# Designing a minibinder against a HalOD1 output domain

The target is a HalOD1 output domain-containing protein from Haloarculaceae.

Target sequence: MADEGTVTHAVVSAVARAEGVDPTDVEPPLSESVDTEALERLFRDTRGHVTFEYKEYVVTVSSDGDVALEPLVT

Starting binder: SEEEVQIAVLKMVQFLLEDREAAIEVFRKLFERAGMSKEDRERILKILEDAADIAKGSGAENITFSFDPEIAELLLEIYSLFKEVIGGAEEENQ

Modelled complex:
Amino acid sequence: MADEGTVTHAVVSAVARAEGVDPTDVEPPLSESVDTEALERLFRDTRGHVTFEYKEYVVTVSSDGDVALEPLVT
Amino acid sequence: SEEEVQIAVLKMVQFLLEDREAAIEVFRKLFERAGMSKEDRERILKILEDAADIAKGSGAENITFSFDPEIAELLLEIYSLFKEVIGGAEEENQ
């Protein structure tokens, strides 16, 4: 079951913190918004960061596990 | 700059999403023209394919990529060749 990568866990944890919930309660799963396996593979090949939309956020995740959340504004 | 890398990656990723096999064949030729080592060719191709997989669920215009300088330099070099092949003109330095 432990298919969670380091950066995947970091994103979910950051969102959980922002929403005041347990990481297991964050919905929808991150994998519905971004290919988490591809994200983990990318960061094995290079350092960097990726910015994408998830829930009400613009998420920037770095290869070192840092996560920045910005409101997804309209 | 990071903006140039973002444009480079997104344009190449869009091509992969439109026709993956054709895109890979074009990239292999560009890697050869650039004189890239076999290891760099495989690494850059994996990066582009992984970036395309990431963008597939969200659309290419909704994803931004940033890479360390060594990889960014390779991506920019390949993109400059890519523009010549896809753009059809041999002149434009910009």
């Amino acid at each position: 079951m432990a298919d969670e990568g380091t950066v995947t866990h970091a994103v979910v944890s950051a969102v959980a913190r922002a929403e005041g919930v347990d990481p297991t309660d964050v919905e929808p799963p991150l994998s519905e918004s971004v290919d988490t396996e591809a994200l983990e593979r990318l960061f094995r090949d290079t350092r960097g960061h990726v910015t994408f939309e998830y829930k009400e956020y613009v998420v920037t995740v770095s290869s070192d596990g840092d996560v920045a959340l910005e409101p997804l504004v309209t | 700059s990071e903006e140039e890398v973002q444009i480079a990656v997104l344009k190449m990723v869009q091509f992969l999403l439109e026709d993956r096999e054709a895109a890979i064949e074009v990239f292999r030729k560009l890697f050869e023209r650039a004189g890239m080592s076999k290891e760099d060719r495989e690494r850059i191709l994996k990066i582009l394919e992984d970036a395309a997989d990431i963008a597939k669920g969200s659309g290419a215009e909704n994803i931004t990529f940033s890479f360390d300088p060594e990889i960014a330099e390779l991506l920019l070099e390949i993109y400059s060749l890519f523009k010549e092949v896809i753009g059809g003109a041999e002149e434009e330095n910009q």

Every structure and every effect on binding described here comes from computation, not from experiment.

## The third helix and the strand beyond it

What happens if the binder's Asp50 goes to Ser, Phe65 to Trp and Asp68 to Lys? The step is computed to be strongly unfavorable. Ser50, in the third helix, gives up a salt bridge with the target's Arg41. In the strand, Trp65 keeps the target's Leu42 but loses Val50, and in the following loop Lys68 loses a backbone hydrogen bond with the target's Arg47. Any of these losses could matter, and the starting design remains the running best.

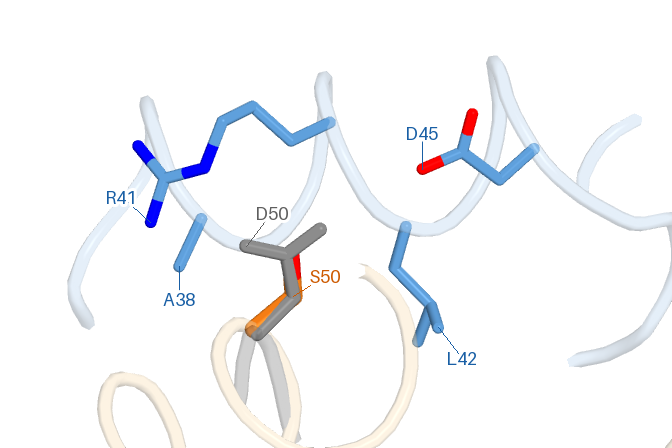
Asp50 to Ser beside the target's Ala38, Arg41, Leu42 and Asp45, with the old side chain gray, the new one orange and target residues blue. Throughout, dashed lines are the polar contacts of just the one model drawn; the text goes by what most predictions agree on, which may be fewer bonds.

What about Ser58 to Ala alone, in the same helix? It comes out ahead in the prediction and becomes the running best. The serine makes a hydrogen bond to the backbone of the target's Ser33, whereas alanine only grazes Ser33 and Phe52. The contacts do not explain the gain, though alanine's preference for helices may contribute.

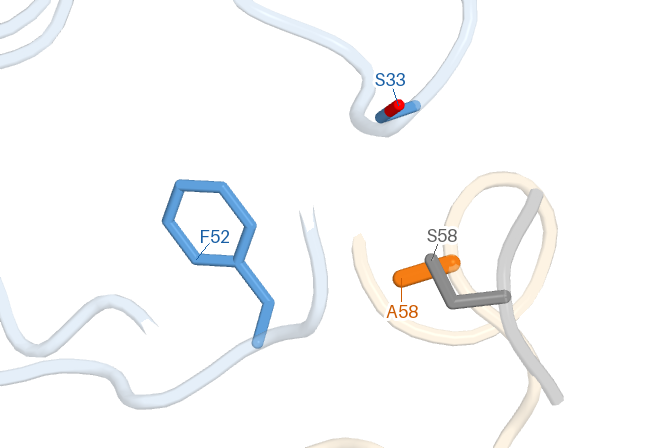
Ser58 to Ala, with the target's Ser33 and Phe52.

How does that helix take Ile47 to Met with Asp50 to Gln? The calculation heavily disfavors the pair. Ile47 rests against the target's Leu42, Asp45 and Thr46, while methionine hardly reaches Leu42 and Thr46. Gln50 still lies along the target's Arg41 and Leu42 but has no charge for a salt bridge. Looser packing and lost attraction are both plausible causes.

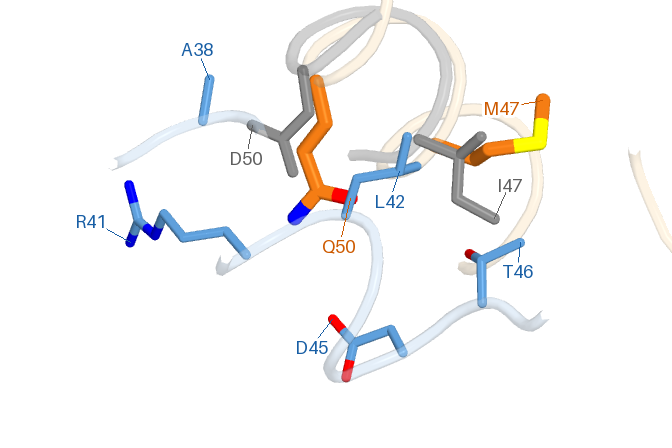
Asp50 to Gln and Ile47 to Met, with the target's Ala38, Arg41, Leu42, Asp45 and Thr46.

## The helix and strand over the target's Leu42

What follows from Lys46 to Tyr and Ile54 to Asp in the helix, with Ser66 to Tyr in the strand? The variant comes out far behind in the prediction and has no reliable placement on the target. In the running best, Lys46 forms a salt bridge with the target's Asp45, Ser66 pairs with its His49, and Ile54 nestles among its Ala38, Leu39 and Leu42. A charge in that nonpolar patch is a likely problem, though it is not tested alone here.

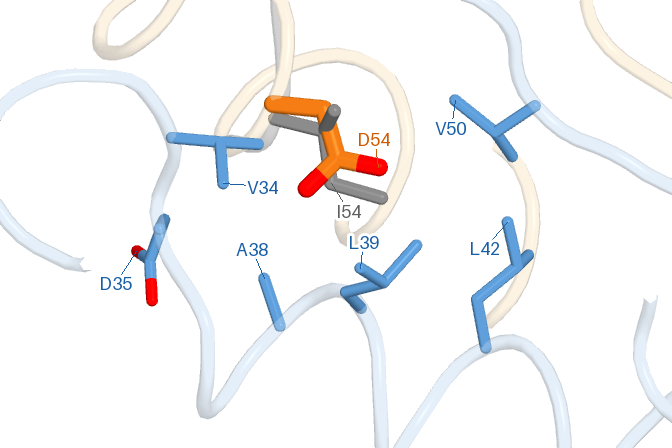
Ile54 to Asp, laid onto the earlier design's pose, with the target's Val34, Asp35, Ala38, Leu39, Leu42 and Val50.

And if Ile47 goes to Lys, Ile54 to Gly and Phe65 to Ile? This is computed to be very unfavorable, and the binding arrangement is again uncertain. All three original residues touch the target's Leu42. Adding a charge, removing a side chain and shrinking an aromatic one probably dismantles the nonpolar cover around it.

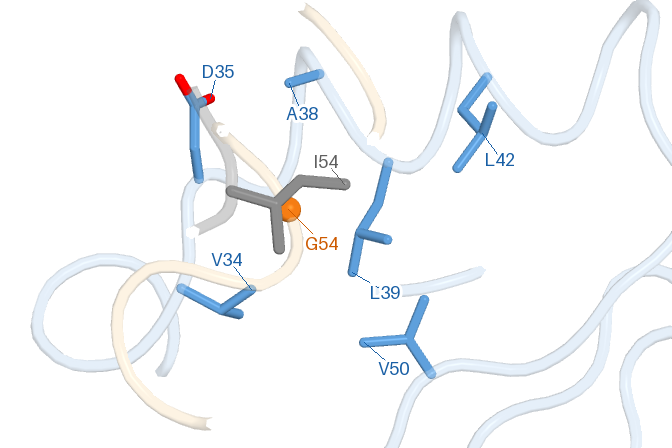
Ile54 to Gly, with the target's Val34, Asp35, Ala38, Leu39, Leu42 and Val50.

## Around the turn from helix to strand

What of Gly57 to Tyr in the helix, Ile63 to His in the loop and Thr64 to Val in the strand? The calculation disfavors the set. Gly57 only brushes the target's Ser33, while tyrosine reaches its Val34 and Asp35. Val64 keeps the backbone hydrogen bond with the target's Thr51 and adds packing there. His63, however, trades the target's Val50 for Phe52, and the binder's Lys46 and Asn62 lose their contacts with Asp45 and Glu53. New contacts need not add up to a predicted gain.

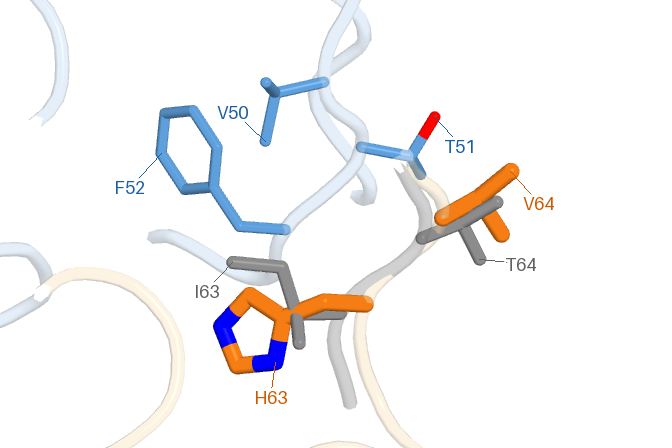
Thr64 to Val and Ile63 to His, with the target's Val50, Thr51 and Phe52.

Where does Ile54 to Gln with Ser66 to Gly leave the design? It lands far behind in the prediction, with no dependable model of the complex. Glutamine would bring a polar amide to the target's Ala38, Leu39 and Leu42, and glycine could loosen the strand where it pairs with His49. Either might be responsible.

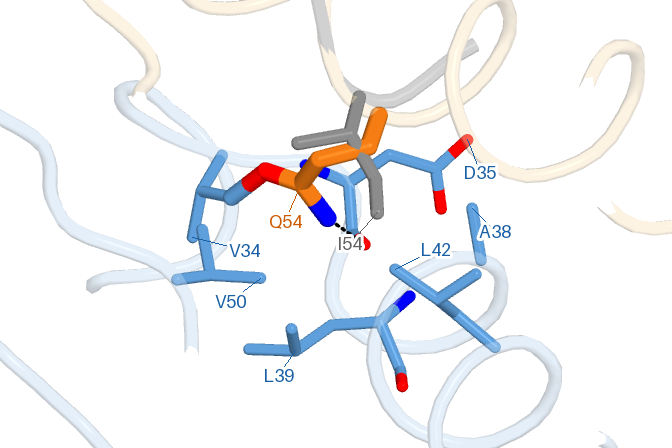
Ile54 to Gln, with the target's Val34, Asp35, Ala38, Leu39, Leu42 and Val50.

## The face of the third helix

What does Lys46 to Asn do by itself? The mutation is computed to be favorable and is carried forward. Asparagine gives up the salt bridge and only skims the target's Asp45. Meanwhile the binder's Arg43 settles against Asp45, and its Phe67 slips away from Leu42. Perhaps the shorter side chain leaves room for Arg43; in any case, this salt bridge appears dispensable.

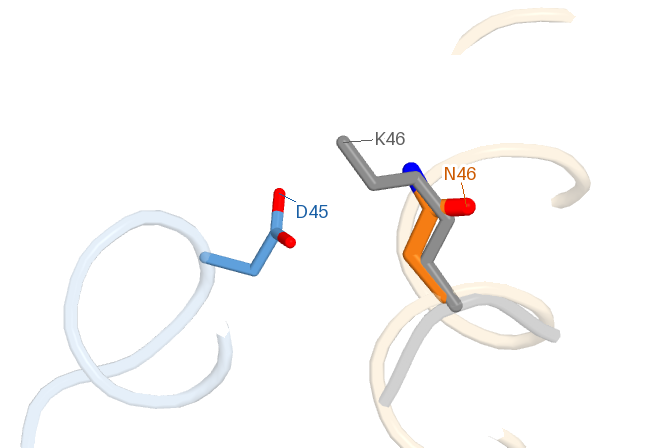
Lys46 to Asn, with the target's Asp45.

How do Arg43 to Phe and Ile54 to Met fare together? They come out behind in the prediction. Phe43 lies against the target's Asp45 and Thr46 but cannot supply arginine's hydrogen bond to the Asp45 backbone. Met54 keeps the target's Ala38, Leu39 and Leu42 and adds Val34. Elsewhere in the binder, Phe67 regains Leu42 and Ile47 loses Asp45. The missing hydrogen bond may be the cost, but so may methionine's greater flexibility.

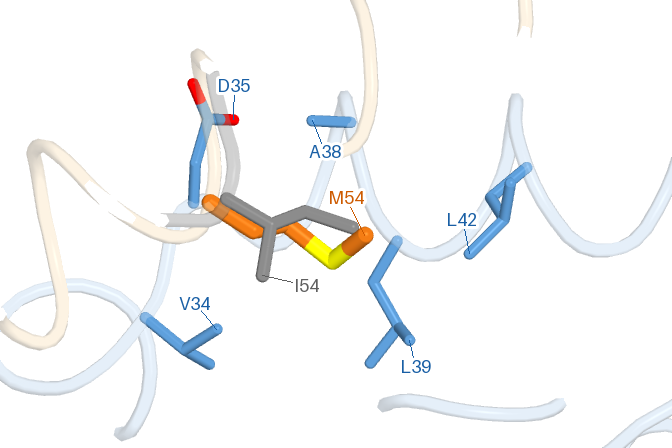
Ile54 to Met, with the target's Val34, Asp35, Ala38, Leu39 and Leu42.

What if only Ile47 changes, to His? The calculation disfavors it by a wide margin. Histidine still meets the target's Leu42 and Thr46 but loses Asp45, and the binder's Arg43 loses both its hydrogen bond and its packing there. A flat, polar ring seems a poor substitute for branched, nonpolar isoleucine, whose shape may also help seat its neighbor.

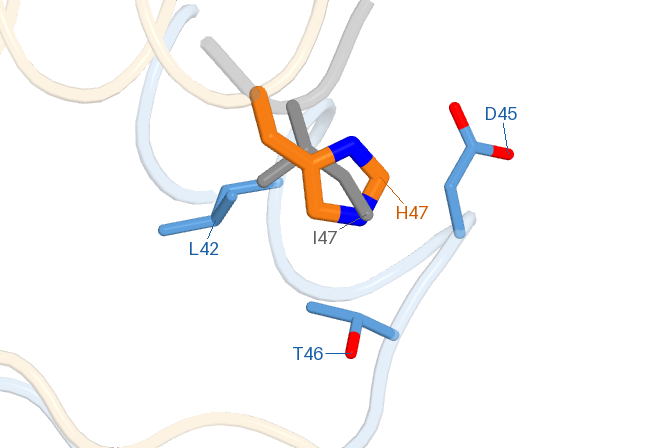
Ile47 to His, with the target's Leu42, Asp45 and Thr46.

And Ile54 to Arg, also alone? It is computed to be highly unfavorable, leaving no trustworthy docked structure. Arginine would put a long, charged side chain where isoleucine fits among the target's Ala38, Leu39 and Leu42. This isolates position 54 and suggests that it needs nonpolar bulk, consistent with the large setbacks involving Asp, Gly and Gln and the milder one involving Met.

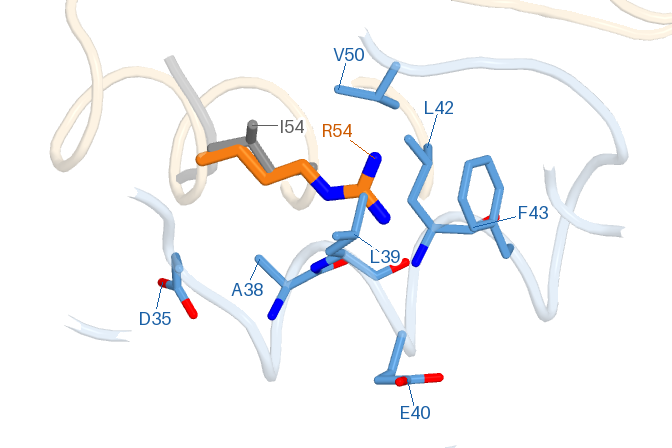
Ile54 to Arg, laid onto the earlier design's pose, with the target's Asp35, Ala38, Leu39, Glu40, Leu42, Phe43 and Val50.

## The strand pairing and the target's Arg41

What comes of Gly57 to Ser in the helix with Phe67 to His in the strand? The pair is disfavored by the calculation. Ser57 gains contact with the target's Val34 and Asp35, including a hydrogen bond to the Asp35 backbone. His67 sits against the target's Gly48, where phenylalanine touches Thr46. The binder's Thr64 also switches backbone partner from Thr51 to His49, and its Phe65 loses Val50. The strand appears to slip out of register, which may outweigh the new contacts.

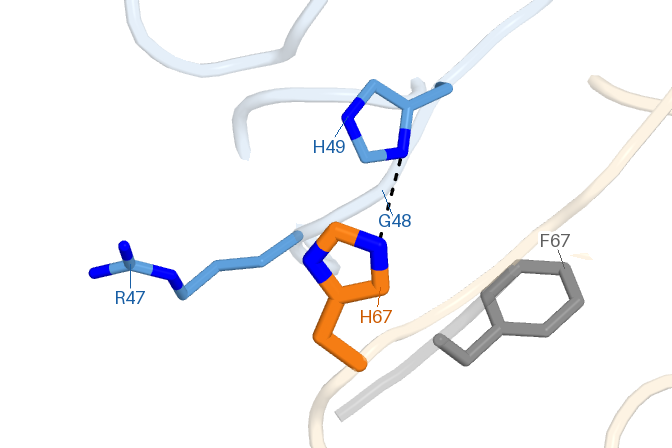
Phe67 to His, with the old binder laid onto the new pose and the target's Arg47, Gly48 and His49.

What is the effect of Asp50 to Thr alone? It comes out behind in the prediction. Threonine touches the target's Ala38 as well as Arg41 and Leu42, and removes a negative charge close to the target's Asp45. But the salt bridge with Arg41 goes, as does the packing of the binder's Arg43 against Asp45. Attraction to Arg41 seems worth more than relief from that repulsion.

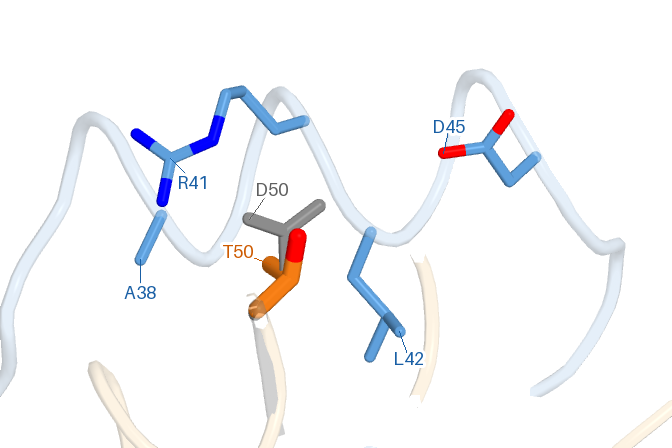
Asp50 to Thr, with the target's Ala38, Arg41, Leu42 and Asp45.

Suppose Asn46 goes to Ser, Asp50 to Glu and Thr64 to Trp? The prediction is about level, so the running best stays. Ser46, like asparagine, scarcely meets the target's Asp45, and Trp64 keeps the backbone bond with Thr51. Glu50 lies against the target's Arg41 and Leu42 without forming the salt bridge. Negative charge near Arg41 may therefore matter more than an exact pairing, although the other mutations could mask a loss.

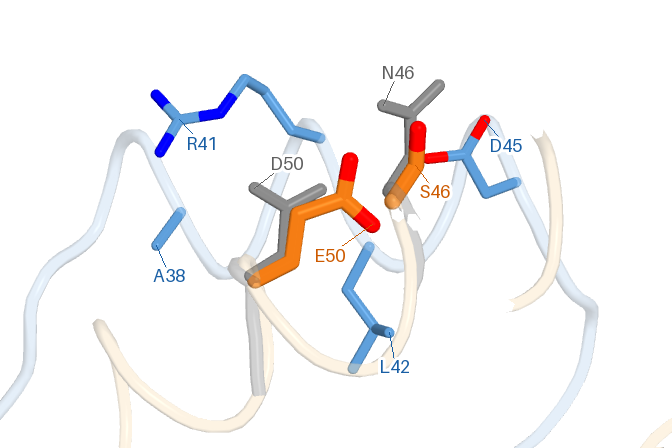
Asp50 to Glu and Asn46 to Ser, with the target's Ala38, Arg41, Leu42 and Asp45.

## The strand and its flanks

What about Gln14 to Lys in the first helix, Thr64 to Ser in the strand and Ile71 to Thr in the fourth helix? The calculation finds little difference, and none is kept. Position 14 has no lasting contact with the target either way, and Thr71 touches the target's Thr46 more lightly than isoleucine does. Ser64 retains the bond with the target's Thr51, which runs through the backbone and so probably asks little of the side chain.

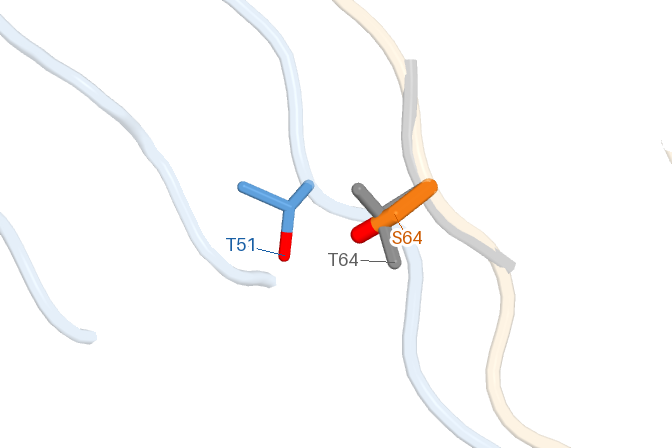
Thr64 to Ser, with the target's Thr51.

How do Asn62 to Lys and Asp68 to Glu, in the loops on either side of the strand, turn out? They are favored by the calculation, and both join the running best. Lys62 lies against the target's Glu53 as asparagine does, now with a complementary charge, though no salt bridge appears. Glu68 preserves the hydrogen bonds to the target's Thr46 and Arg47 and adds another to the Arg47 backbone, perhaps through its longer reach. Either mutation could account for the gain.

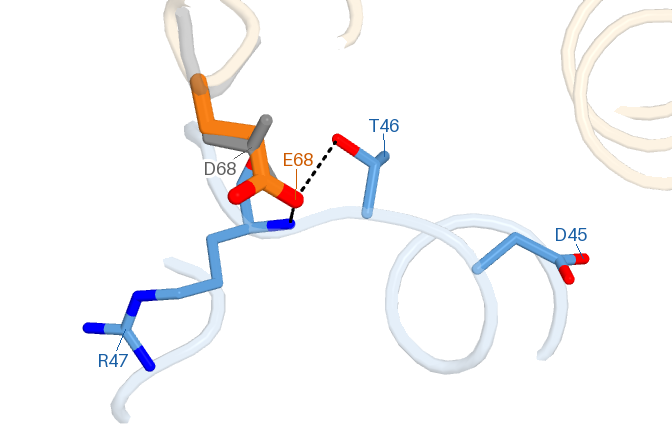
Asp68 to Glu, with the target's Asp45, Thr46 and Arg47.

What happens with Gly57 to Lys, Ser66 to Leu and Ile71 to Thr? The set comes out ahead in the prediction and is kept. Where glycine offers almost nothing, Lys57 runs along the target's Ser33 and Val34 and hydrogen bonds to the Ser31 backbone. Leu66 maintains the pairing and packing with the target's His49. Thr71 now rests against the target's Thr46 and hydrogen bonds to it, and the binder's Phe67 regains Leu42. Since Thr71 also appears in the earlier neutral step, its value may depend on context, and no single mutation can be credited.

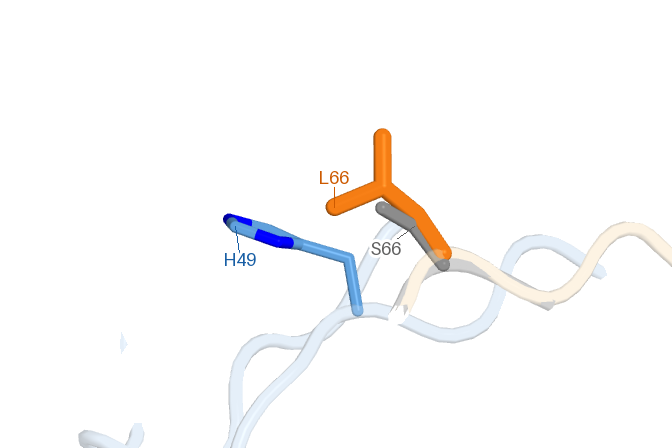
Ser66 to Leu, with the target's His49.

## The interface as a whole

That design is the overall best, carrying Lys46 to Asn, Gly57 to Lys, Ser58 to Ala, Asn62 to Lys, Ser66 to Leu, Asp68 to Glu and Ile71 to Thr. It comes out far ahead of the start in the prediction, and its interface is modelled with confidence.

Final binder: SEEEVQIAVLKMVQFLLEDREAAIEVFRKLFERAGMSKEDRERILNILEDAADIAKKAGAEKITFLFEPETAELLLEIYSLFKEVIGGAEEENQ

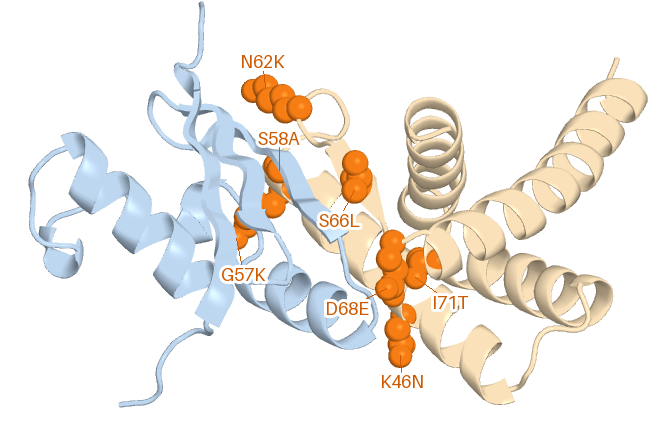
The whole final complex, with the target pale blue, the binder pale orange and side chains that differ from the start as orange spheres.

What does this target want from a binder? Above all, the predictions favor nonpolar cover around its Leu42. The binder's Ile47 and Ile54 have the clearest support, with Phe65 and Phe67 completing the patch. Alongside it, they favor a strand whose backbone pairs with the target's Thr51, His49 and Arg47 through binder positions 64, 66 and 68, with considerable freedom of side chain at 64.

At the rim, the predictions favor an acidic residue at binder position 50 near the target's Arg41, and prefer Asn to Lys at 46 and Ala to Ser at 58. Arg43, Lys57, Lys62, Glu68 and Thr71 supply plausible polar partners, though none is tested alone. The changes to avoid, by these calculations, are polar or charged side chains at 47 and 54, loss of the negative charge at 50, and probably anything that shifts the strand out of register.